# Shaping a nanobody against the copper chaperone PCu(A)C

The surface this nanobody covers on PCu(A)C, a copper chaperone from Pseudomonadota, is a stretch of methionine-rich strands, together with neighbouring loops and the C-terminal tail. Every structure and outcome here is computed, and none is measured.

Target sequence: MKALVATAFLASAASLPAWAANVSVTDAWARATMPGQKVSAAYMQIRTDAPARLLSATSPVVPRVEVHEMKMDAGVMRMRQLQAVDLPAGKTVSLEPGGLHIMLMNLPKPIAAGDVIPLTLVIESGGVQQTVEVKAEARAPGKGTMHGH

Starting nanobody: QVQLVESGGGLVQTGDSLRLSCAASGRTSSIWAMGWFRQAPGKERELVAAILILDGYTYYADFAKGRFTISRDNAKNMLYLRMSSLKPEDTAVYYCAALVISVTGTKNETFQYWGQGTQVTVSS

Backbone model:
């Protein structure tokens, strides 16, 4: 329901649905696998116009999908599954190699460069959940570049 | 489930270069990251460098930046560490390590598999 119930608080009893956050996903891609690999990851940039949380991701072509964080903590590399990723309003949250990522696990077949991996993101804002469909195009395995940290 | 065997250590002089190798075998299909660690006598084991296997993203300890290069030959399941401008303080046993992701998922994972180590000795 829209602004026409905005007449001066005149006891409009119509229940309005909560507004879903506008979610923009850009630069979505996945890493192609090497022979024998059963795991990979997907990456993307996520921006919302309201405070939100990424709760989970799924795919019809990947049996197990988890949201993970890789970080260096006191000289120790750690990776963990997250229950949610905060999406502050108006800020781009990057899922990128070496950081936050969507882990693609138990792959039934190799991912080849150029393959498209469909992902469904579950995003919550203001207690309201929505789904966002994302197509992640696979890129060839990385060549091992120096990234100082 | 994963076996790691290092090679290429030895005695070298200050300023020399050396390449360490690590062969991975066994259930390598779930390896997410590999790395090199070192331990000098009387000191705690410390990270030297790590690489994400599929992404090629690398991490280096501060002492290694600019002198050491980690790389992998994915077809051969080999991990390498090219060390240049070696100093006496680089003297240590160097270990290859692997981080494997369980298909069941875990909340916190760090390196679980380790090789036996290869000695690097840098003389003055």
């Amino acid at each position: 329901m829209k602004a026409l119930v905005a007449t001066a608080f005149l006891a409009s009893a119509a229940s309005l649905p909560a507004w879903a956050a506008n979610v923009s996903v850009t630069d979505a891609w996945a890493r192609a696998t090497m022979p024998g690999q059963k795991v990979s990851a997907a990456y993307m940039q996520i921006r919302t116009d309201a405070p939100a949380r990424l709760l989970s991701a799924t795919s019809p072509v990947v049996p197990r999908v988890e949201v993970h964080e890789m970080k260096m903590d006191a000289g120790v590399m750690r990776m963990r599954q997250l229950q949610a990723v905060d999406l502050p309003a108006g800020k781009t949250v990057s899922l990128e190699p070496g950081g936050l990522h969507i882990m693609l696990m138990n792959l039934p077949k190799p991912i080849a460069a150029g393959d498209v991996i469909p992902l469904t993101l579950v995003i919550e804002s203001g207690g309201v959940q929505q789904t966002v469909e994302v197509k992640a195009e696979a890129r060839a395995p990385g060549k091992g570049t120096m990234h100082g940290h | 489930q994963v076996q790691l065997v290092e090679s290429g250590g030895g005695l070298v002089q200050t300023g020399d270069s050396l390449r360490l190798s690590c062969a991975a075998s066994g259930r390598t299909s779930s390896i997410w990251a590999m790395g090199w660690f070192r331990q000098a006598p009387g000191k705690e084991r410390e990270l030297v460098a790590a690489i994400l296997i599929l992404d090629g993203y690398t991490y280096y300890a501060d002492f290694a930046k600019g002198r050491f290069t980690i790389s992998r030959d994915n077809a051969k399941n080999m991990l390498y560490l090219r060390m240049s401008s070696l100093k006496p303080e680089d003297t240590a046993v160097y270990y290859c390590a692997a981080l494997v992701i369980s298909v069941t998922g875990t909340k916190n994972e760090t390196f679980q598999y380790w090789g036996q180590g290869t000695q690097v000795t840098v003389s003055s």

Numbering runs sequentially along each chain and follows no antibody scheme. Each mutant is built on and compared with the incumbent, the best design so far.

## I101V

Binder Ile101, in the binding loop CDR3, rests on target Met79 and Met103. Judge the I101V mutant: does predicted binding drop?

No, it climbs, and this mutant becomes the incumbent. Valine keeps target Met103 and trades Met79 for Met105, while binder Ser29 gains contact with target Lys38. The smaller hydrophobic side chain may fit more comfortably among the methionines.

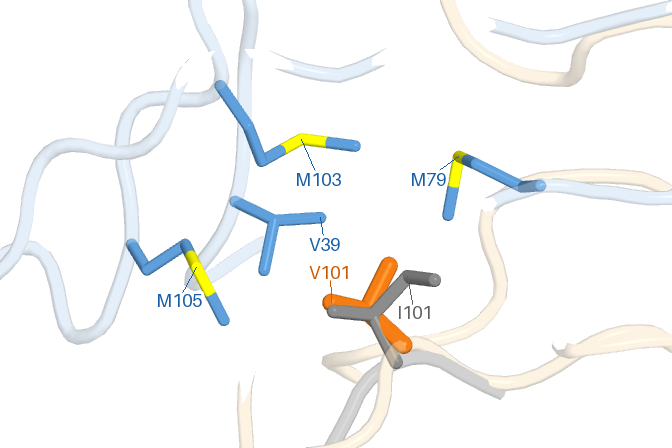
I101V beside target Met79, Met103 and Met105, with the old side chain gray, the new one orange and target residues blue. Each close-up shows one of several predicted models, with close polar atoms joined by dashes; a bond that most other predictions lack is treated as absent in the text.

## Y57H

In CDR2, binder Tyr57 lies against target Pro97, Gly98, His147 and Gly148. Is binding better after Y57H, or not?

Not better: the prediction is about the same, so the incumbent stays. Histidine holds target Pro97 and Gly98 but releases the tail, suggesting that those tail contacts are dispensable or offset by new backbone hydrogen bonds elsewhere.

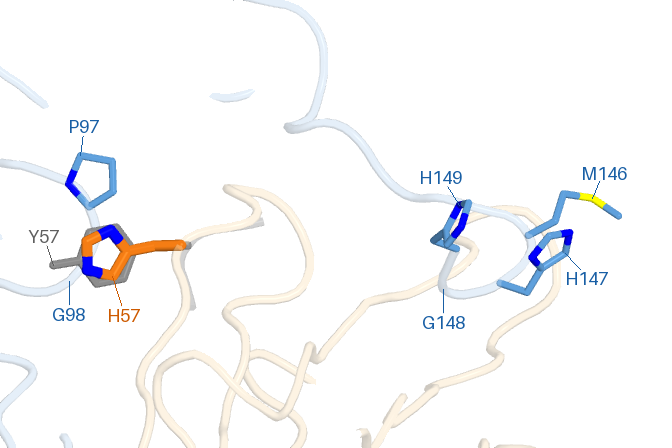
Y57H with target Pro97, Gly98, His147 and Gly148.

## I53V, Y57N and F111K

Binder Ile53 grazes target Met34 and Gln37, binder Tyr57 meets the target's Pro97 loop and tail, and CDR3's Phe111 leans on target Met77. Would discarding the I53V, Y57N and F111K mutant mean missing a better binder?

No, predicted binding is similar, and the incumbent remains. Valine grazes the same partners, asparagine only brushes target Pro97, and lysine finds no lasting contact. The nanobody shifts, bringing its framework Phe37 onto target Gly75 and Val76, which may compensate.

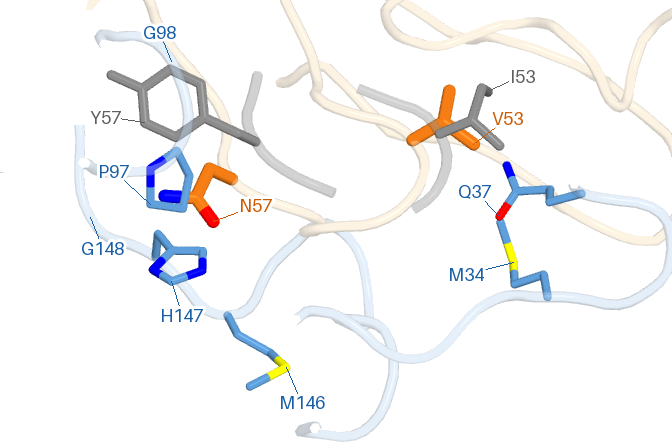
Y57N and I53V with target Met34, Gln37, Pro97 and Gly98.

## L54I

CDR2's Leu54 nestles among target Arg31, Thr33, Met34, Gln37 and Ser40, with a backbone hydrogen bond to Gly142. What is the predicted effect of L54I on binding?

Negative, so leucine stays. Isoleucine touches only target Arg31, Val39 and Ser40, and binder Asp55 loses its salt bridge to Arg31. Branching closer to the backbone probably suits this niche poorly, despite the identical size.

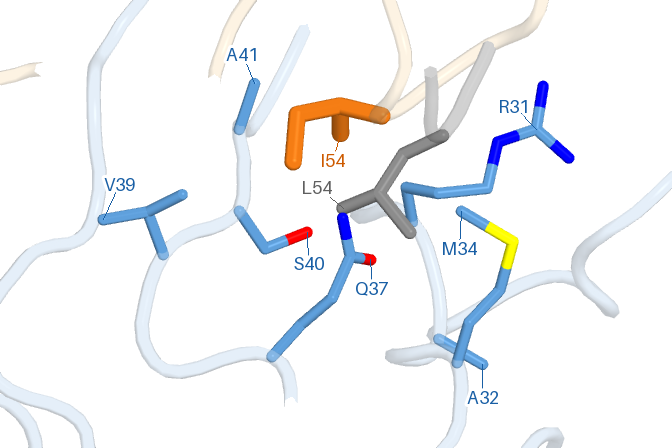
L54I with target Arg31, Met34, Gln37, Val39 and Ser40.

## N108F

CDR3's Asn108 skims target Arg78, Met79 and Arg80. Is the N108F mutant predicted to bind more strongly?

No, it appears comparable and is set aside. Phenylalanine merely skims target Met79 and Arg80, so its ring apparently finds little to bury itself against.

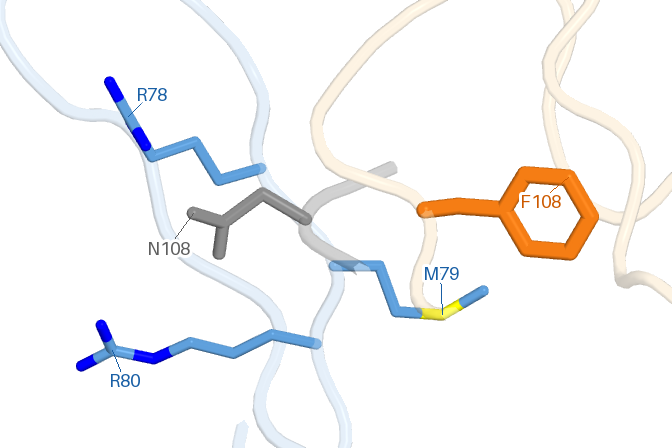
N108F with target Arg78, Met79 and Arg80.

## E109Y

CDR3's Glu109 pairs its backbone with that of target Met79. Consider E109Y: does modelled binding fall?

No, it rises, giving a new incumbent. Tyrosine keeps the pairing, lies against target His68 and Met79, and hydrogen-bonds to Glu66. Binder Lys107 also gains a backbone bond to target Gln81, though some contacts with Met77 go. A neutral hydrogen-bond donor plausibly suits the target's Glu66 better than another acid does in this setting.

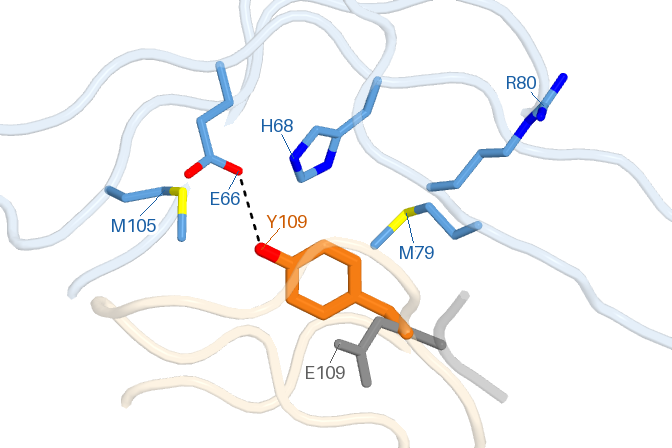
E109Y with target Glu66, His68 and Met79.

## K107T

CDR3's Lys107 holds target Gln81 backbone to backbone. Does K107T improve binding, or not?

It does not; predicted binding is essentially unchanged, and lysine stays. Threonine makes the same hydrogen bond, which seems not to depend on lysine's side chain.

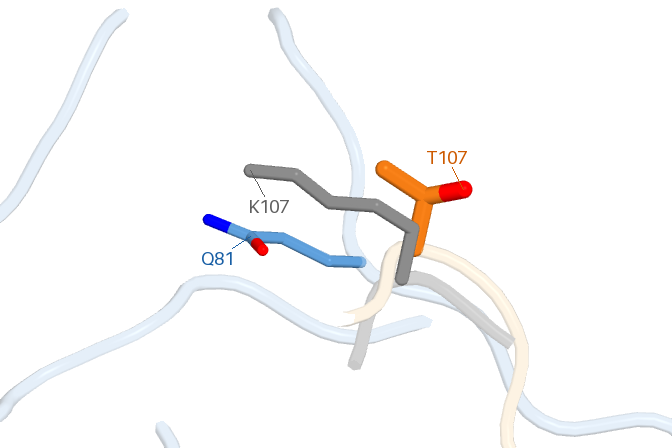
K107T with target Gln81.

## V103D

CDR3's Val103 touches target Asn106 and makes a backbone hydrogen bond to target Arg64. Would leaving V103D off the panel cost us a better binder?

No, it is predicted to bind about as well, and the incumbent stands. Aspartate only brushes target Arg64, Met105 and Asn106. No salt bridge forms: having an opposite charge nearby does not guarantee one.

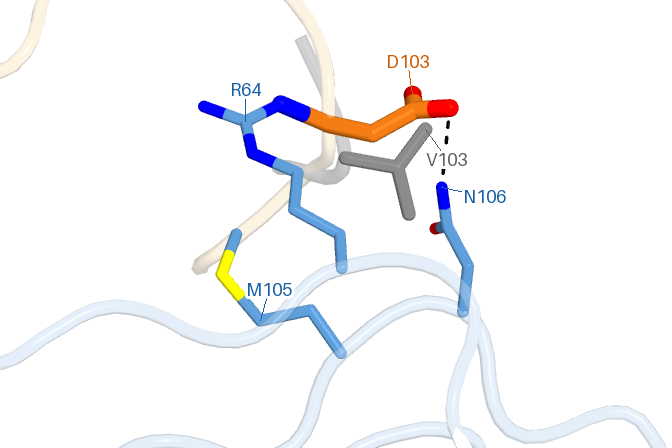
V103D with target Arg64, Met105 and Asn106.

## S30N, Y57N and V103D

CDR1's Ser30 grazes target Val39, binder Tyr57 covers target Pro97 and Gly98, and binder Val103 meets target Arg64 and Asn106. What is the computed effect of S30N, Y57N and V103D together?

Positive, and all three are carried forward. Binder Asn30 settles on target Val39, binder Asp103 lies against target Arg64 with the backbone bond intact, and binder Asn57 hardly reaches target Pro97. Elsewhere, CDR2 gains contacts with target Met70 and Met77, while binder Tyr109 loses its bond to target Glu66. V103D alone is neutral and the others are never isolated, so the credit belongs to the combination.

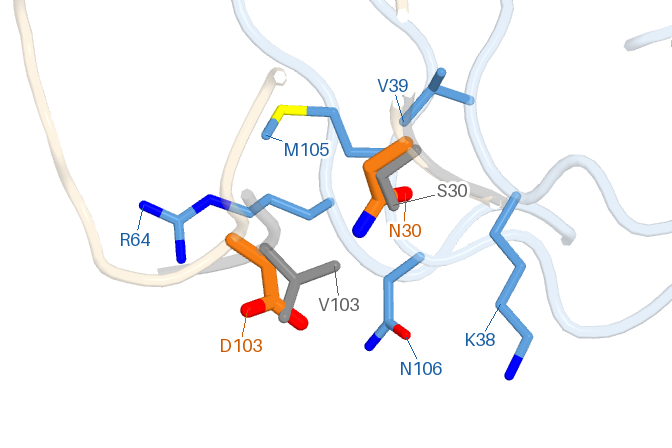
V103D and S30N with target Val39, Arg64 and Asn106.

## D55T

CDR2's Asp55 forms a salt bridge with target Arg31, hydrogen-bonds to Tyr43, and rests against Tyr43 and Pro97. Weigh up D55T: does predicted binding drop?

Yes, it drops, so aspartate stays. Threonine still touches target Tyr43 and Pro97 but makes neither polar interaction. Losing the carboxylate is the likely cost.

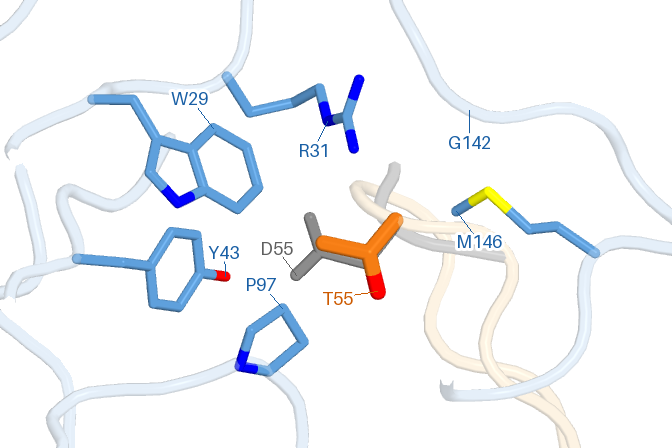
D55T with target Arg31, Tyr43 and Pro97.

## Y109E

Binder Tyr109 now lies on target His68 and Met79, still paired with the Met79 backbone. Is binding better after the reversal Y109E, or not?

Not better; it is predicted to hold level, and tyrosine stays. Glutamate keeps only the backbone pairing, while other CDR3 residues gain backbone hydrogen bonds to target Arg64, Glu66 and Asn106. Tyrosine's earlier advantage seems to depend on context, perhaps on the hydrogen bond it has since lost.

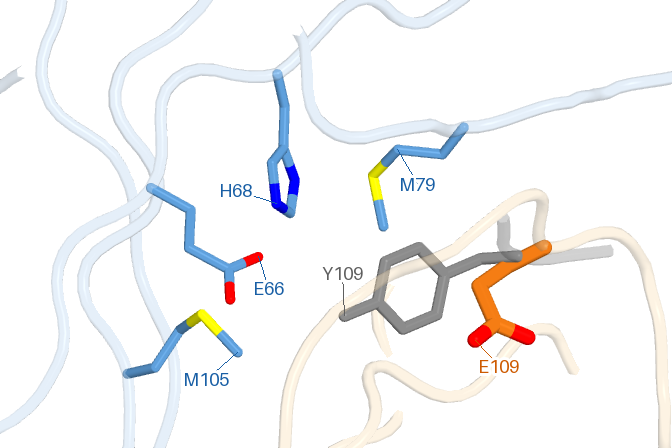
Y109E with target Glu66, His68 and Met79.

## N30S, V101E and D103T

Binder Asn30 touches target Val39, binder Val101 sits on target Met103 and Met105, and binder Asp103 meets target Arg64. Would passing over N30S, V101E and D103T mean missing a better binder?

No, predicted binding declines sharply, and the incumbent remains. The nanobody shifts, its residues 30 and 103 lose steady contact, and its Glu101 leaves target Met103 and forms a salt bridge with Arg64. Placing a charge among methionines may be costly, but the three changes cannot be separated.

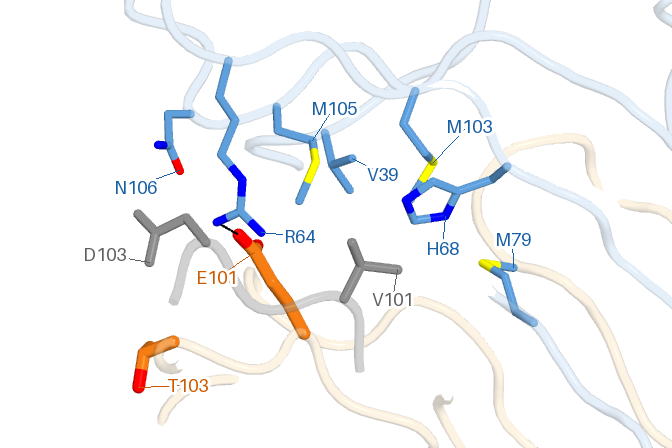
V101E and D103T with target Arg64, Met103 and Met105.

## T58V, T106I and K107T

CDR2's Thr58 grazes target Thr145, while in CDR3, Thr106 grazes target Gln81 and binder Lys107 pairs with its backbone. Are T58V, T106I and K107T together predicted to strengthen binding?

No, the mutant appears comparable and is not kept. Valine and isoleucine find no steady partners, and the new threonine keeps the pairing while adding contact with target Gln81. These side chains look peripheral.

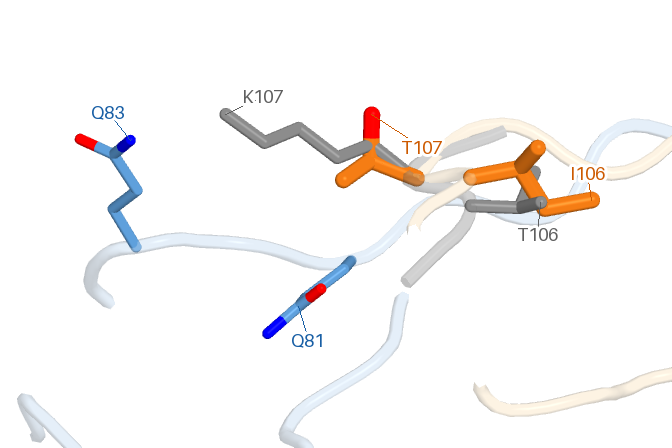
K107T and T106I with target Gln81 and Gln83.

## I31P

CDR1's Ile31 makes a backbone hydrogen bond to target Gln37. Judge I31P: does computed binding weaken?

Yes, it weakens, so isoleucine stays. Proline keeps that bond, but binder Ser29 lets go of target Lys38 and binder Asn30 leaves target Val39 for Gln37. Proline's constrained backbone probably reshapes the loop around it.

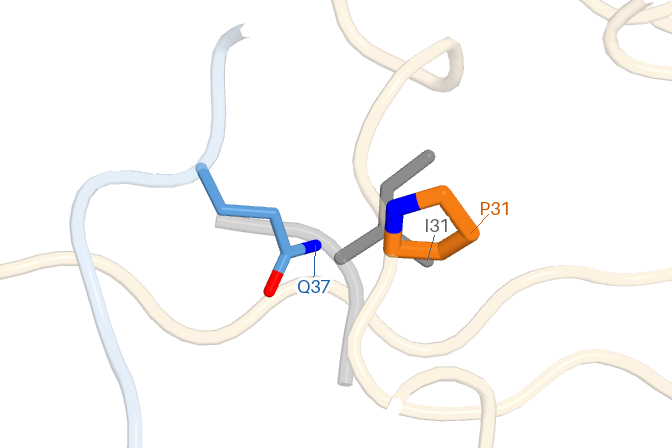
I31P with target Gln37.

## I53Y

CDR2's Ile53 lightly touches target Met34 and Gln37. Is binding better after I53Y, or not?

Not better; the prediction hardly moves, and the incumbent stays. Tyrosine makes fuller contact with target Gln37, but binder Val101 loses target Met103, so gains and losses may cancel.

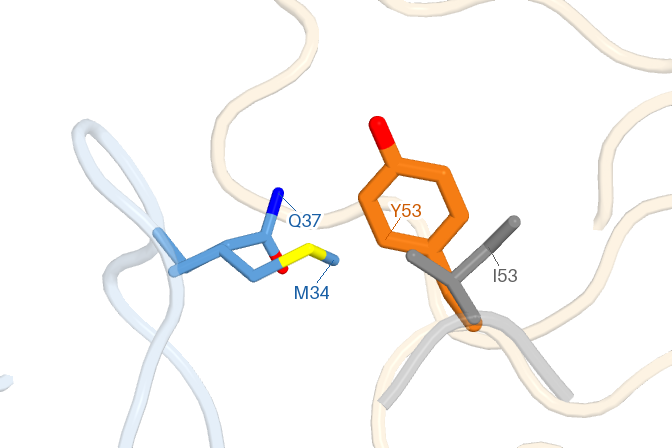
I53Y with target Met34 and Gln37.

## What this target wants from a binder

The best design overall carries S30N, Y57N, I101V, V103D and E109Y. It is predicted to bind far better than the starting nanobody, and its interface is modelled with confidence.

Final nanobody: QVQLVESGGGLVQTGDSLRLSCAASGRTSNIWAMGWFRQAPGKERELVAAILILDGNTYYADFAKGRFTISRDNAKNMLYLRMSSLKPEDTAVYYCAALVVSDTGTKNYTFQYWGQGTQVTVSS

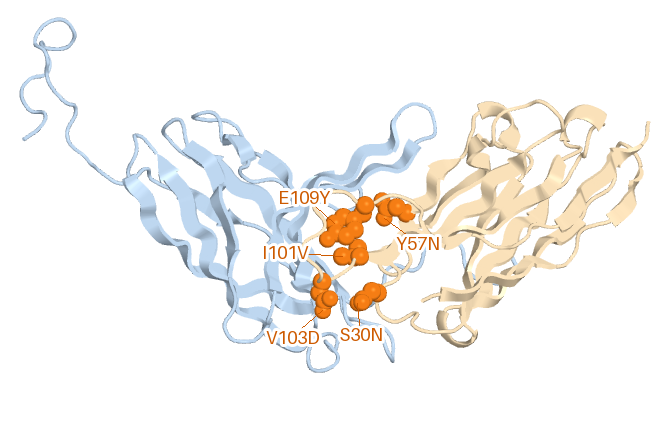
The whole final complex, with the target pale blue, the binder pale orange and side chains that differ from the start as orange spheres.

The predictions favor hydrophobic cover for the target's methionines, with a compact valine at binder position 101. Binder Trp32, Leu52 and Tyr59 share that surface, though no mutant tests them. Near target Arg31, the preference is for leucine at binder position 54 and a salt-bridging aspartate at 55.

Backbone hydrogen bonds tie CDR1 to target Gln37 and Lys38, and CDR3 to target Met79 and Gln81. On the binder, tyrosine at 109 helps in one setting and is replaceable in another, while Asn30, Asn57 and Asp103 are favored as a set. Extra bulk at 53 or 108 brings no predicted gain.

The predictions argue against isoleucine at binder position 54, removing the acid at 55, proline at 31 and, less certainly, a charge at 101.